The binder covers a patch of a bacterial acylphosphatase made up of an exposed β-strand and the helix beside it. It is a 119-residue nanobody, and it reaches this surface through its CDR3 loop. All structures and binding changes described here come from a computational model that evaluates predicted interfaces, and none is measured.

Target sequence: MADIRAHIVVSGRVQGVGFRYFVRSTAKNLGLKGWVKNKVNGDVEIVAEGIEGMINELIKMLPVGNTMARVTDIHVTKEKCKYEFEDFSITF

Starting nanobody: EVQLLESGGGLVQPGGSLRLSCAASGRSLRFHKLAWFRQAPGKERELVSEISRDGSINYADSVKGRFTISRDNSKNTLYLQMNSLKPEDTAVYYCNAQVRLGGITFVYWGQGTLVTVSS

Structure prediction before any mutation:
């Protein structure tokens, strides 16, 4: 039942294809808090906090949930929740 | 689920030696990318040495010839033998494992062990 924090980096053709909106929508539906942003190198970076089962569901959807994206790699670091966020946003 | 626990840090004089250990639980370290990183106060975390998934070994230039990374699969433990230590080696040393499952790379860090090289 304890919340966790996940830092996720998604690589591939993931910018300019609506991927950040897909991530925010999915995260909000799962009750997760945090942010998603584009990185200069072309990756998408996500920080999400919430129930671990919901974090796992987000991770499961990343490679397949947006048909316009082509995900080639996902790196996930799970951490202790810091309770840092009140909503889930797109940042720049 | 992987848990990593470093040990073996401490205070040592320049020229001395230490051996760091990183005991893993939850999953075998075999066939995964393994590494030691270090972070000195006020600096960014930097790679010290790594064992690639294919078993090849790399060292940062600053430690070549002085440090040796190794793995004991029977004890599920990663080691860093540190010889000819210098004050510049003072840092918190972290064990790192990258476990690939189903196209996703899960990244695990230990809590760190402090190495202080000082007279």
């Amino acid at each position: 039942m304890a919340d966790i924090r996940a830092h996720i980096v998604v690589s591939g053709r993931v910018q300019g294809v609506g991927f950040r909106y897909f991530v925010r929508s999915t995260a909000k539906n799962l009750g997760l808090k945090g942010w998603v942003k584009n990185k200069v190198n072309g990756d998408v970076e996500i920080v999400a906090e919430g129930i671990e089962g919901m974090i796992n569901e987000l991770i499961k959807m990343l490679p397949v949930g947006n048909t316009m994206a082509r995900v080639t790699d996902i790196h996930v670091t799970k951490e202790k929740c810091k309770y840092e966020f009140e909503d889930f946003s797109i940042t720049f | 689920e992987v848990q990593l626990l470093e040990s073996g840090g401490g205070l040592v004089q320049p020229g001395g030696s230490l051996r760091l250990s990183c005991a893993a639980s939850g999953r075998s370290l075999r066939f995964h990318k393994l590494a030691w990183f270090r972070q000195a106060p006020g600096k960014e975390r930097e790679l010290v040495s790594e064992i690639s998934r294919d078993g090849s070994i790399n060292y940062a230039d600053s430690v070549k010839g002085r440090f040796t990374i190794s793995r004991d699969n029977s004890k599920n433990t990663l080691y860093l033998q540190m010889n000819s230590l210098k004050p510049e080696d003072t840092a918190v040393y972290y064990c790192n494992a990258q476990v690939r499952l189903g196209g996703i790379t899960f990244v695990y860090w230990g809590q760190g062990t402090l190495v202080t090289v000082s007279s």

Numbering is sequential along each chain and follows no antibody scheme. In the starting model, binder Thr105 and Val107 form backbone hydrogen bonds with the target strand at Ile74 and Val76, and Thr105 rests against His75. Binder Ile104 sits against Ile74, Val76 and the helix residue Ile59, while binder Phe106 covers Val76. Binder Arg100 forms a salt bridge with target Asp73.

Each trial mutates the reference, meaning the best design so far, and is compared with it. Mutated positions are always the binder's and lie in CDR3 unless noted. Their contact partners are always the target's.

Trial 1 combines Ile104→Val, Phe106→Arg and Val107→Pro. Following these mutations, the complex is predicted to be much less stable, and the model cannot place the binder reliably. Proline lacks the backbone NH used in strand pairing, and arginine puts a charge where phenylalanine covers Val76. Either could plausibly disrupt the interface.

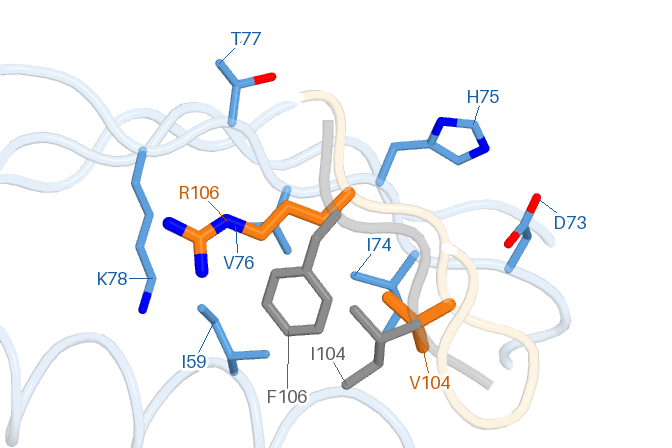
Ile104→Val and Phe106→Arg are overlaid on the reference pose near Ile59, Ile74 and Val76, with old side chains gray, new ones orange and target residues blue. The close-ups each come from a single predicted structure, whose polar contacts are dashed; only those that persist from model to model count as bonds in the text.

Trial 2 swaps Ile104→Tyr and Thr105→Trp into the reference, which severely impairs predicted binding. No dependable pose emerges. Large rings replace compact side chains that lie against Ile59, Ile74, His75 and Val76, and may keep the two backbones from meeting.

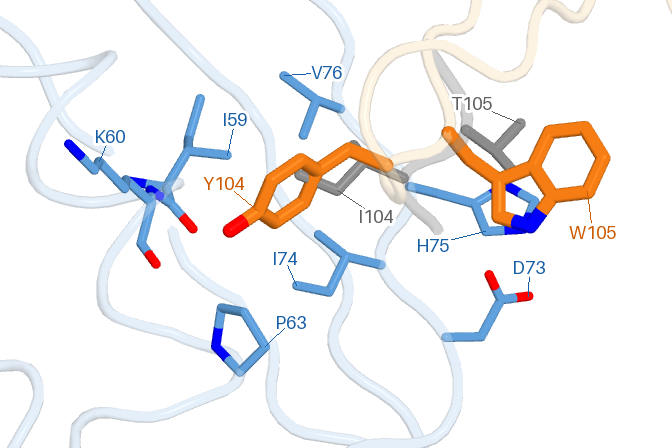
Thr105→Trp and Ile104→Tyr are overlaid on the reference pose beside Ile59, Ile74 and His75.

Trial 3 tests Thr105→Tyr, Phe106→Ala and Val107→Ile. According to the model, the set likely diminishes binding a great deal, leaving the binder's position uncertain. Both strand-pairing residues grow while the ring over Val76 disappears, so crowding and lost hydrophobic contact are both possible causes.

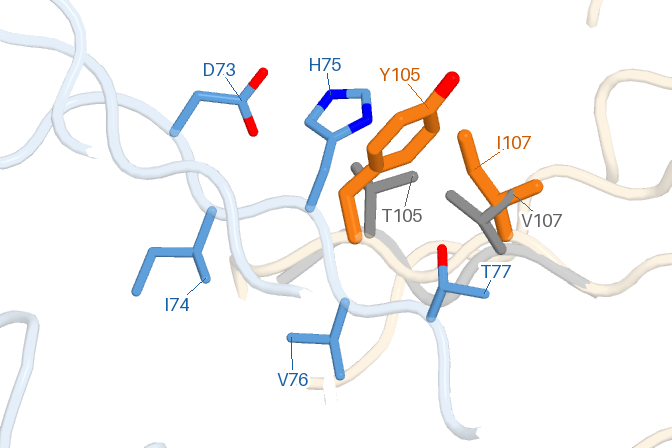
Thr105→Tyr and Val107→Ile are overlaid on the reference pose along Ile74, His75 and Val76.

Trial 4 engineers in Arg100→Thr, Gly103→Glu and Thr105→Val, and predicted binding loosens sharply, with no trustworthy pose. Threonine cannot keep the salt bridge to Asp73, and glutamate adds negative charge where glycine only grazes Asp73 and Ile74. The loop probably becomes a poor match for this acidic spot.

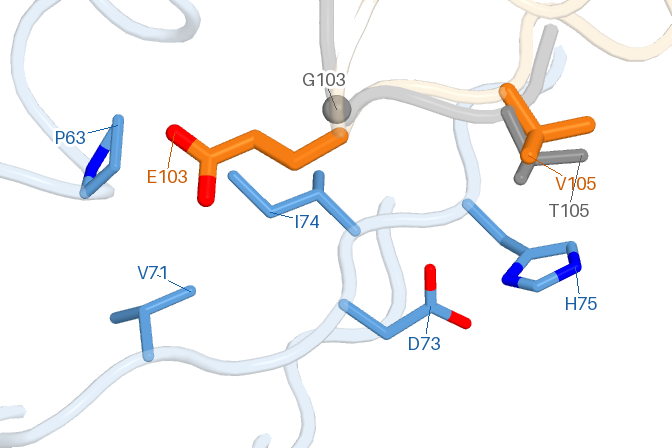
Thr105→Val and Gly103→Glu are shown with Val71, Asp73 and His75.

Carrying Ile104→Tyr, Thr105→Val and Phe106→Tyr, the binder of trial 5 is greatly impaired in predicted binding. Its placement is unresolved. As in trial 2, tyrosine at 104 may be too bulky for the space between helix and strand, though the other mutations could contribute.

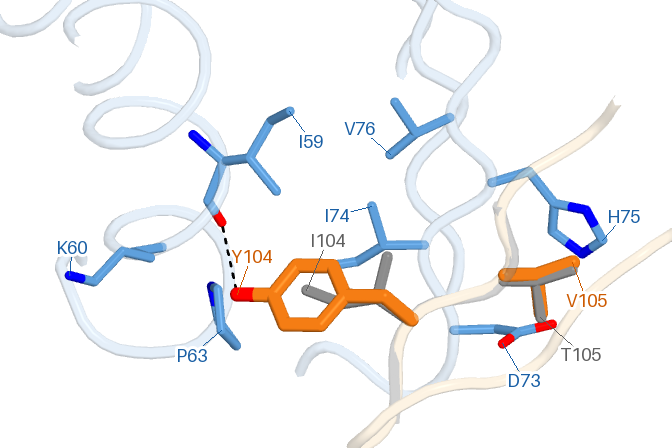
Thr105→Val and Ile104→Tyr are shown with Ile59, Ile74 and His75.

For trial 6, modeling suggests that upon Ile104→Val and Phe106→Trp the binder gains affinity. Val104 keeps Ile74 and Val76 but gives up Ile59. Trp106, whose predecessor meets only Val76, also reaches Ile59 and Lys78, so the larger ring seems to take over the helix contact. Nearby, Gln98 gains a hydrogen bond to His75, Thr105 gains one to Asp73, and Val107 settles against His75. Both mutations are carried forward in the new reference.

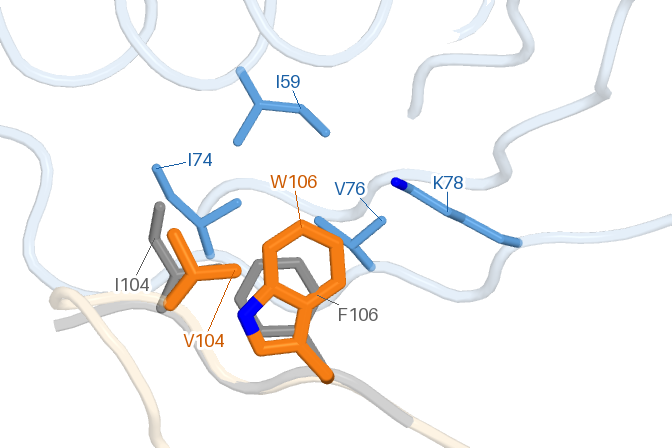
Ile104→Val and Phe106→Trp are shown with Ile59, Ile74, Val76 and Lys78.

Following Val104→Phe and Thr105→Gln in trial 7, the modeled complex is far less stable and has no well-defined arrangement. Valine and threonine branch at the β-carbon, which favors an extended strand. Their replacements lack that branch and are larger, which may disturb pairing along Ile74 and Val76.

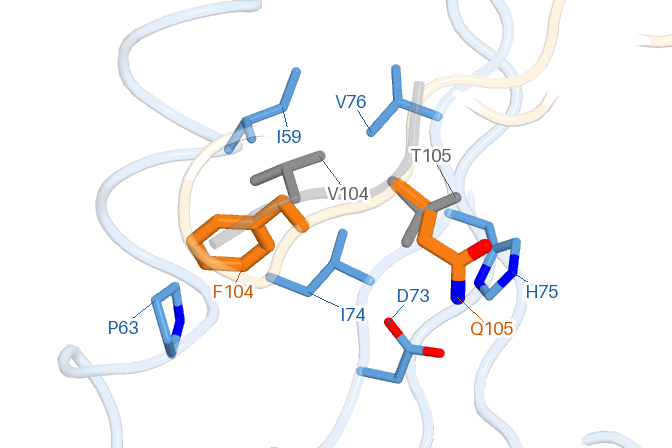
Thr105→Gln and Val104→Phe are overlaid on the reference pose near Asp73, Ile74 and His75.

Swapped into the reference in trial 8, Arg100→Gly, Thr105→Asp and Trp106→Arg badly impair predicted binding, and the model finds no convincing fit. Asp73 loses its salt-bridge partner and gets an acidic neighbor, while a positive charge replaces the ring beside Lys78. Repulsion at both places is a reasonable inference.

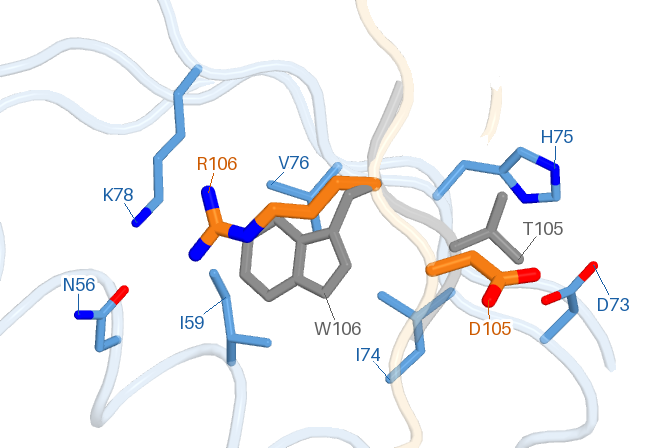
Thr105→Asp and Trp106→Arg are overlaid on the reference pose near Ile59, Asp73 and Lys78.

Trial 9 brings together Arg53→Glu in CDR2, Gly103→Lys and Thr105→Val, which the model says likely enhance binding. Gly103 has no lasting contact in the reference, whereas Lys103 hydrogen-bonds to the backbone of Val71 and pairs its own backbone with Ile74. Val105 loses threonine's hydrogen bond to Asp73 but keeps the strand pairing and the His75 contact. Val104 trades Val76 for Ile59, and Gln98 loses its bond to His75.

Position 53 stays clear of the target before and after, so contacts reveal no role for it. The longer hold on the strand plausibly explains the gain, although no mutation is tested alone. All three enter the reference.

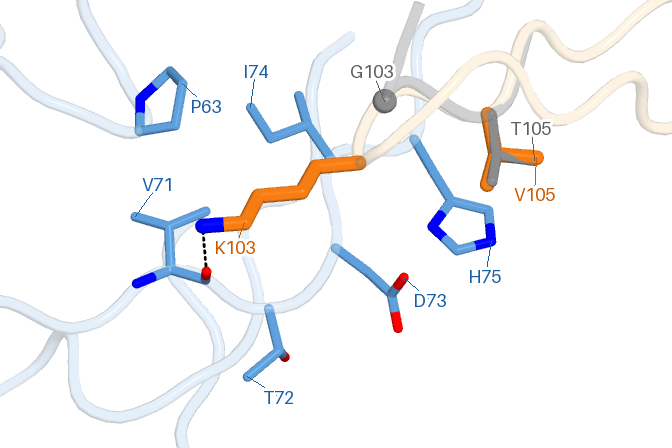
Thr105→Val and Gly103→Lys are shown with Val71, Asp73, Ile74 and His75.

Engineered into this reference, the Val105→His and Trp106→Gln mutations of trial 10 greatly loosen predicted binding. His105 keeps the strand pairing and hydrogen-bonds to Asp73, and Lys103 gains contact with Thr72, but the Arg100 salt bridge disappears. Gln106 only skims Val76 and Lys78 and misses Ile59. The new contacts apparently cannot make up for the lost ring and charge pair.

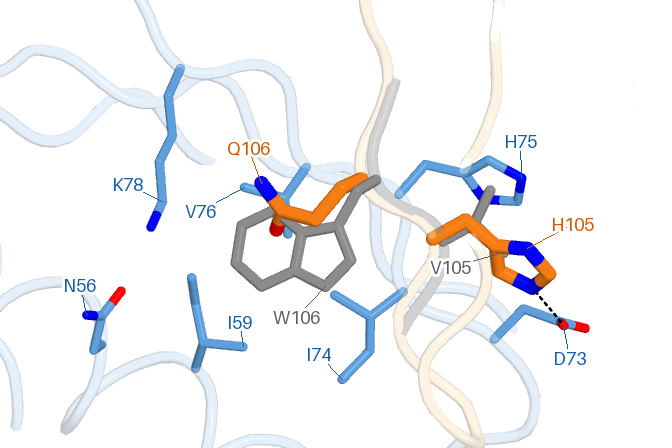
Val105→His and Trp106→Gln are shown with Ile59, Asp73, Val76 and Lys78.

Carrying Gln98→Ser and Val107→Asn, the binder of trial 11 is predicted to bind far worse, and its pose is unreliable. Gln98 makes only marginal contact with His75, while Val107 lies against both His75 and Val76. Polar asparagine, a poor strand former, is therefore the likelier cause.

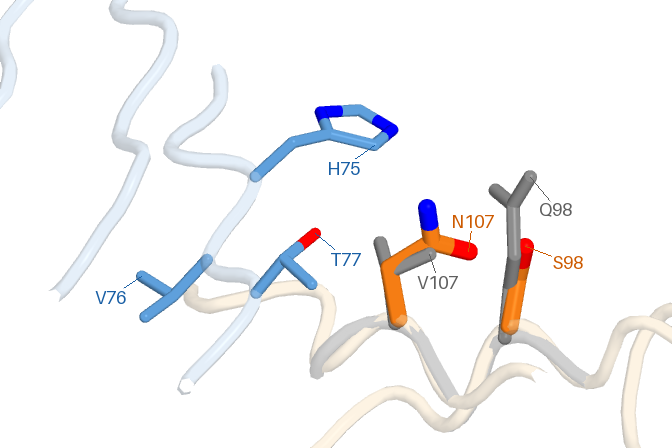
Val107→Asn and Gln98→Ser are overlaid on the reference pose beside His75, Val76 and Thr77.

In trial 12, modeling suggests that with Lys103→Gln, Val104→Ala and Val105→Ile the binder loses much of its affinity. The model settles on no clear pose. Alanine offers less surface to Ile59 and Ile74, and the shorter, neutral glutamine may not reproduce lysine's bond to Val71.

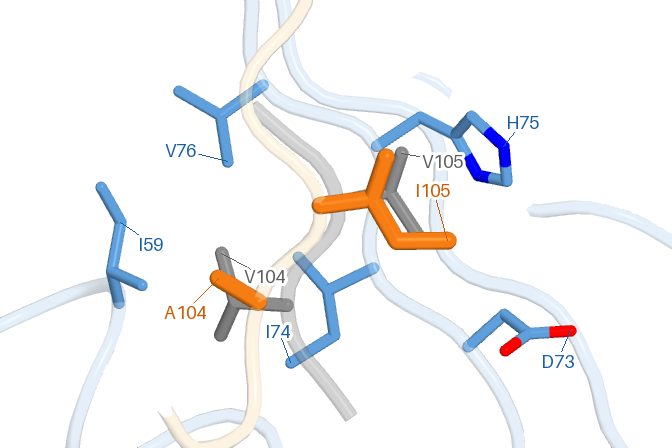
Val105→Ile and Val104→Ala are overlaid on the reference pose near Ile59, Ile74 and His75.

Following Gln98→Arg and Lys103→His in trial 13, the computed complex is less stable. His103 keeps the backbone pairing with Ile74 but exchanges the Val71 hydrogen bond for contact with Pro63. Arg98 loses glutamine's light touch on His75, while Val104 regains Val76. The Val71 bond may be worth more than the added packing.

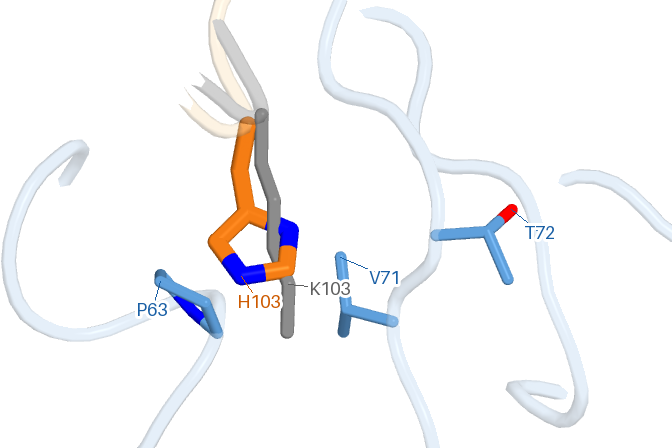
Lys103→His is shown with Pro63, Val71 and Thr72.

Trial 14 swaps in Gln98→Glu, Lys103→Tyr and Trp106→Ala, which impair predicted binding. Glu98 remains marginal at His75. Tyr103 rests against Pro63 and Val71 and still pairs with Ile74, but lacks the bond to Val71. Ala106 merely brushes Val76, and both it and Val104 are out of contact with Ile59, so a weaker hold on the helix probably contributes.

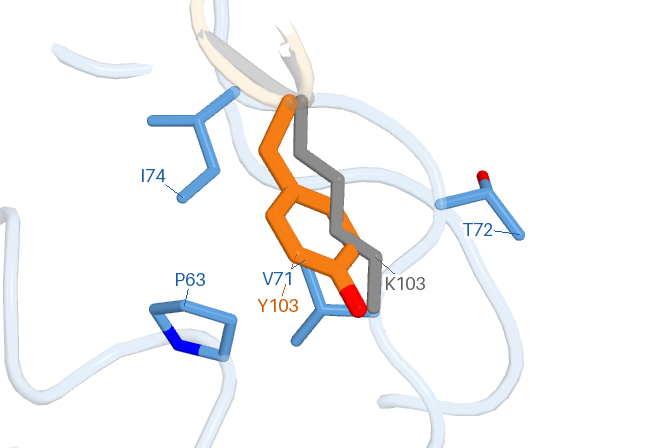
Lys103→Tyr is shown with Pro63, Val71, Thr72 and Ile74.

Trial 15 pairs Lys103→Arg with Val107→Ala, and the model indicates that they likely diminish binding substantially. Arg103 keeps lysine's hydrogen bonds and adds contact with Pro63 and Thr72. Ala107 still pairs with Val76 and touches Thr77, but loses valine's packing against His75 and Val76. That loss is the more evident explanation, suggesting that backbone pairing alone is not enough here.

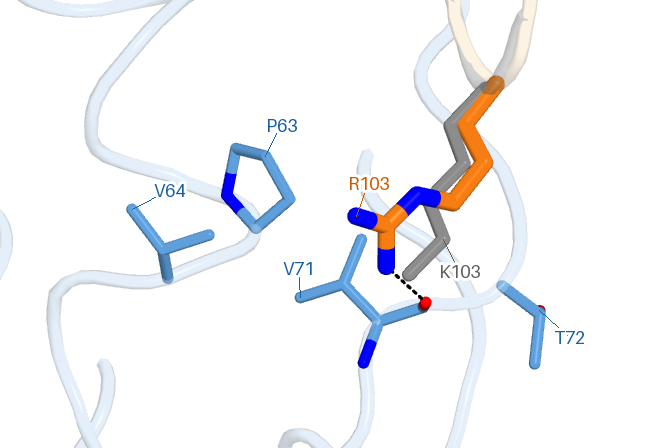
Lys103→Arg is shown with Pro63, Val64, Val71 and Thr72.

Engineered together in trial 16, Arg100→Ile, Val105→Ile and Val107→Ile loosen predicted binding drastically, and no credible pose remains. The Asp73 salt bridge can no longer form, and the two slightly larger strand residues may crowd each other around His75.

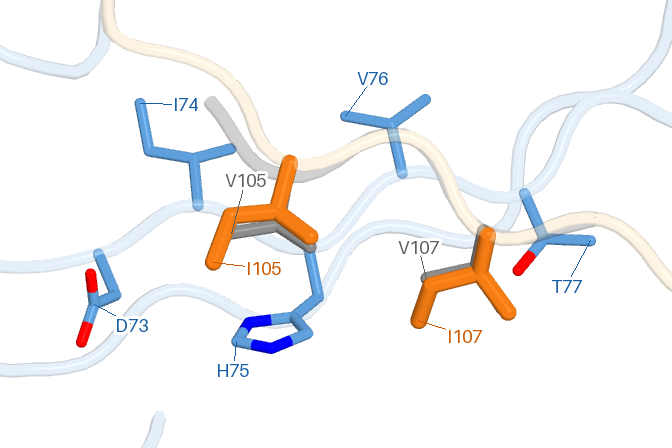
Val107→Ile and Val105→Ile are overlaid on the reference pose along Asp73, His75 and Val76.

Carrying Arg100→Ser, Val104→Leu and Val105→Ile, the binder of trial 17 is impaired in modeled binding. Leu104 keeps Ile59 and Ile74, Ile105 keeps valine's contacts and adds Asp73, and Lys103 picks up Thr72. Ser100 falls out of contact, making the missing salt bridge the likeliest cost. The pose survives, so isoleucine at 105 does not by itself account for the lost poses of trials 12 and 16.

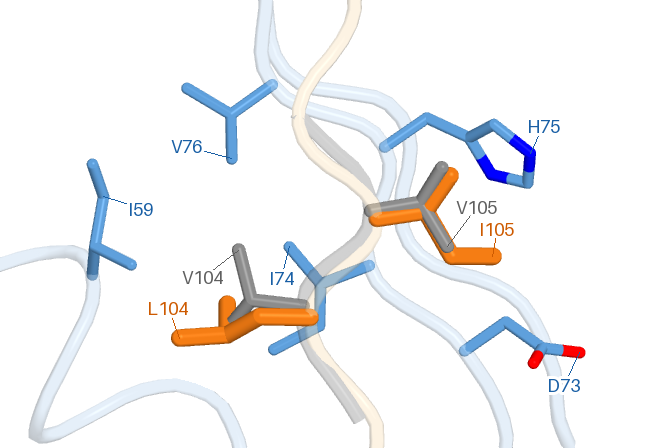
Val105→Ile and Val104→Leu are shown with Ile59, Asp73, Ile74 and His75.

For trial 18, modeling suggests that upon Gln98→Arg, Arg100→Phe and Val105→Phe the binder loses a large part of its affinity. Its location on the target is unclear. Phe100 cannot pair with the charge of Asp73, a ring at 105 may crowd His75, and arginine at 98 evidently does not compensate.

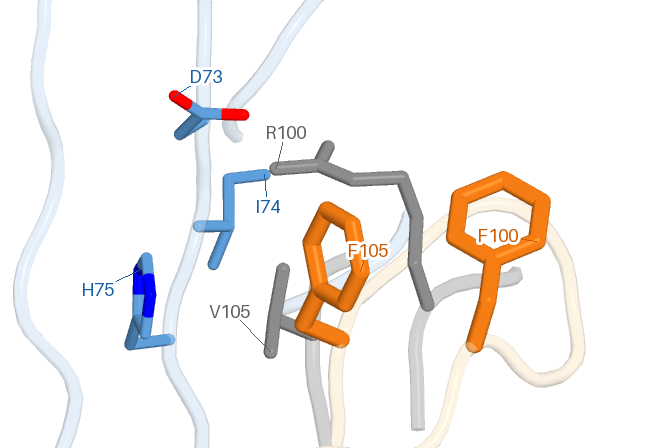
Val105→Phe and Arg100→Phe are overlaid on the reference pose near Asp73, Ile74 and His75.

Following Arg100→Gly, Lys103→Arg and Val105→Leu in trial 19, the predicted complex is much less stable and cannot be modeled with confidence. Arginine at 103 can keep lysine's bonds, as trial 15 shows, so suspicion falls on the removed salt bridge and the loss of β-branching at 105.

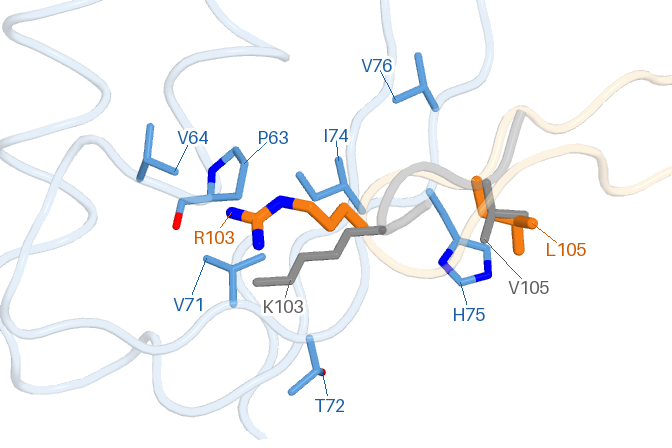
Val105→Leu and Lys103→Arg are overlaid on the reference pose near Val71, Ile74 and His75.

The best design overall is that of trial 9, which differs from the start by Arg53→Glu, Gly103→Lys, Ile104→Val, Thr105→Val and Phe106→Trp. It is predicted to bind far better than the starting nanobody, with moderate confidence in its modeled interface.

Final nanobody: EVQLLESGGGLVQPGGSLRLSCAASGRSLRFHKLAWFRQAPGKERELVSEISEDGSINYADSVKGRFTISRDNSKNTLYLQMNSLKPEDTAVYYCNAQVRLGKVVWVYWGQGTLVTVSS

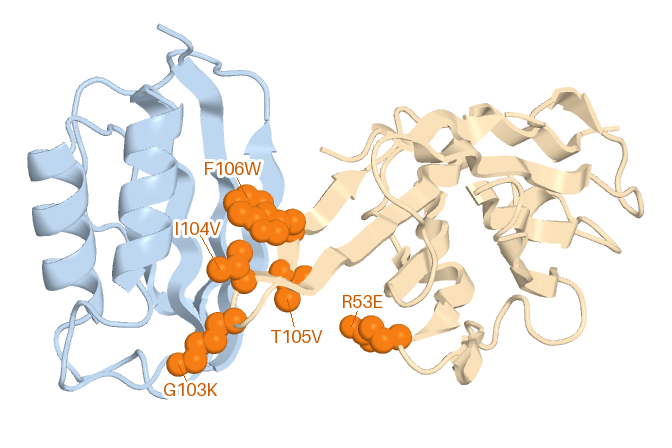
The whole final complex shows the target in pale blue and the binder in pale orange, with side chains that differ from the start as orange spheres.

The predictions favor a CDR3 that lies along the target's exposed strand, with the backbones of binder positions 103, 105 and 107 bonded to Ile74 and Val76. They favor compact, β-branched side chains there: valine at 104 against Ile59 and Ile74, valine or threonine at 105 against His75, and valine at 107 against His75 and Val76. Position 106 suits a large aromatic, with tryptophan spanning Ile59, Val76 and Lys78. Long, basic side chains complete the interface, with Arg100 paired to Asp73 and Lys103 reaching the Val71 backbone.

The changes to avoid are rings at 104 or 105, small or polar residues at 106, acidic residues at 103 or 105 near Asp73, and replacement of Arg100 or Val107. Every trial changes several positions at once, so these preferences are inferred from combinations.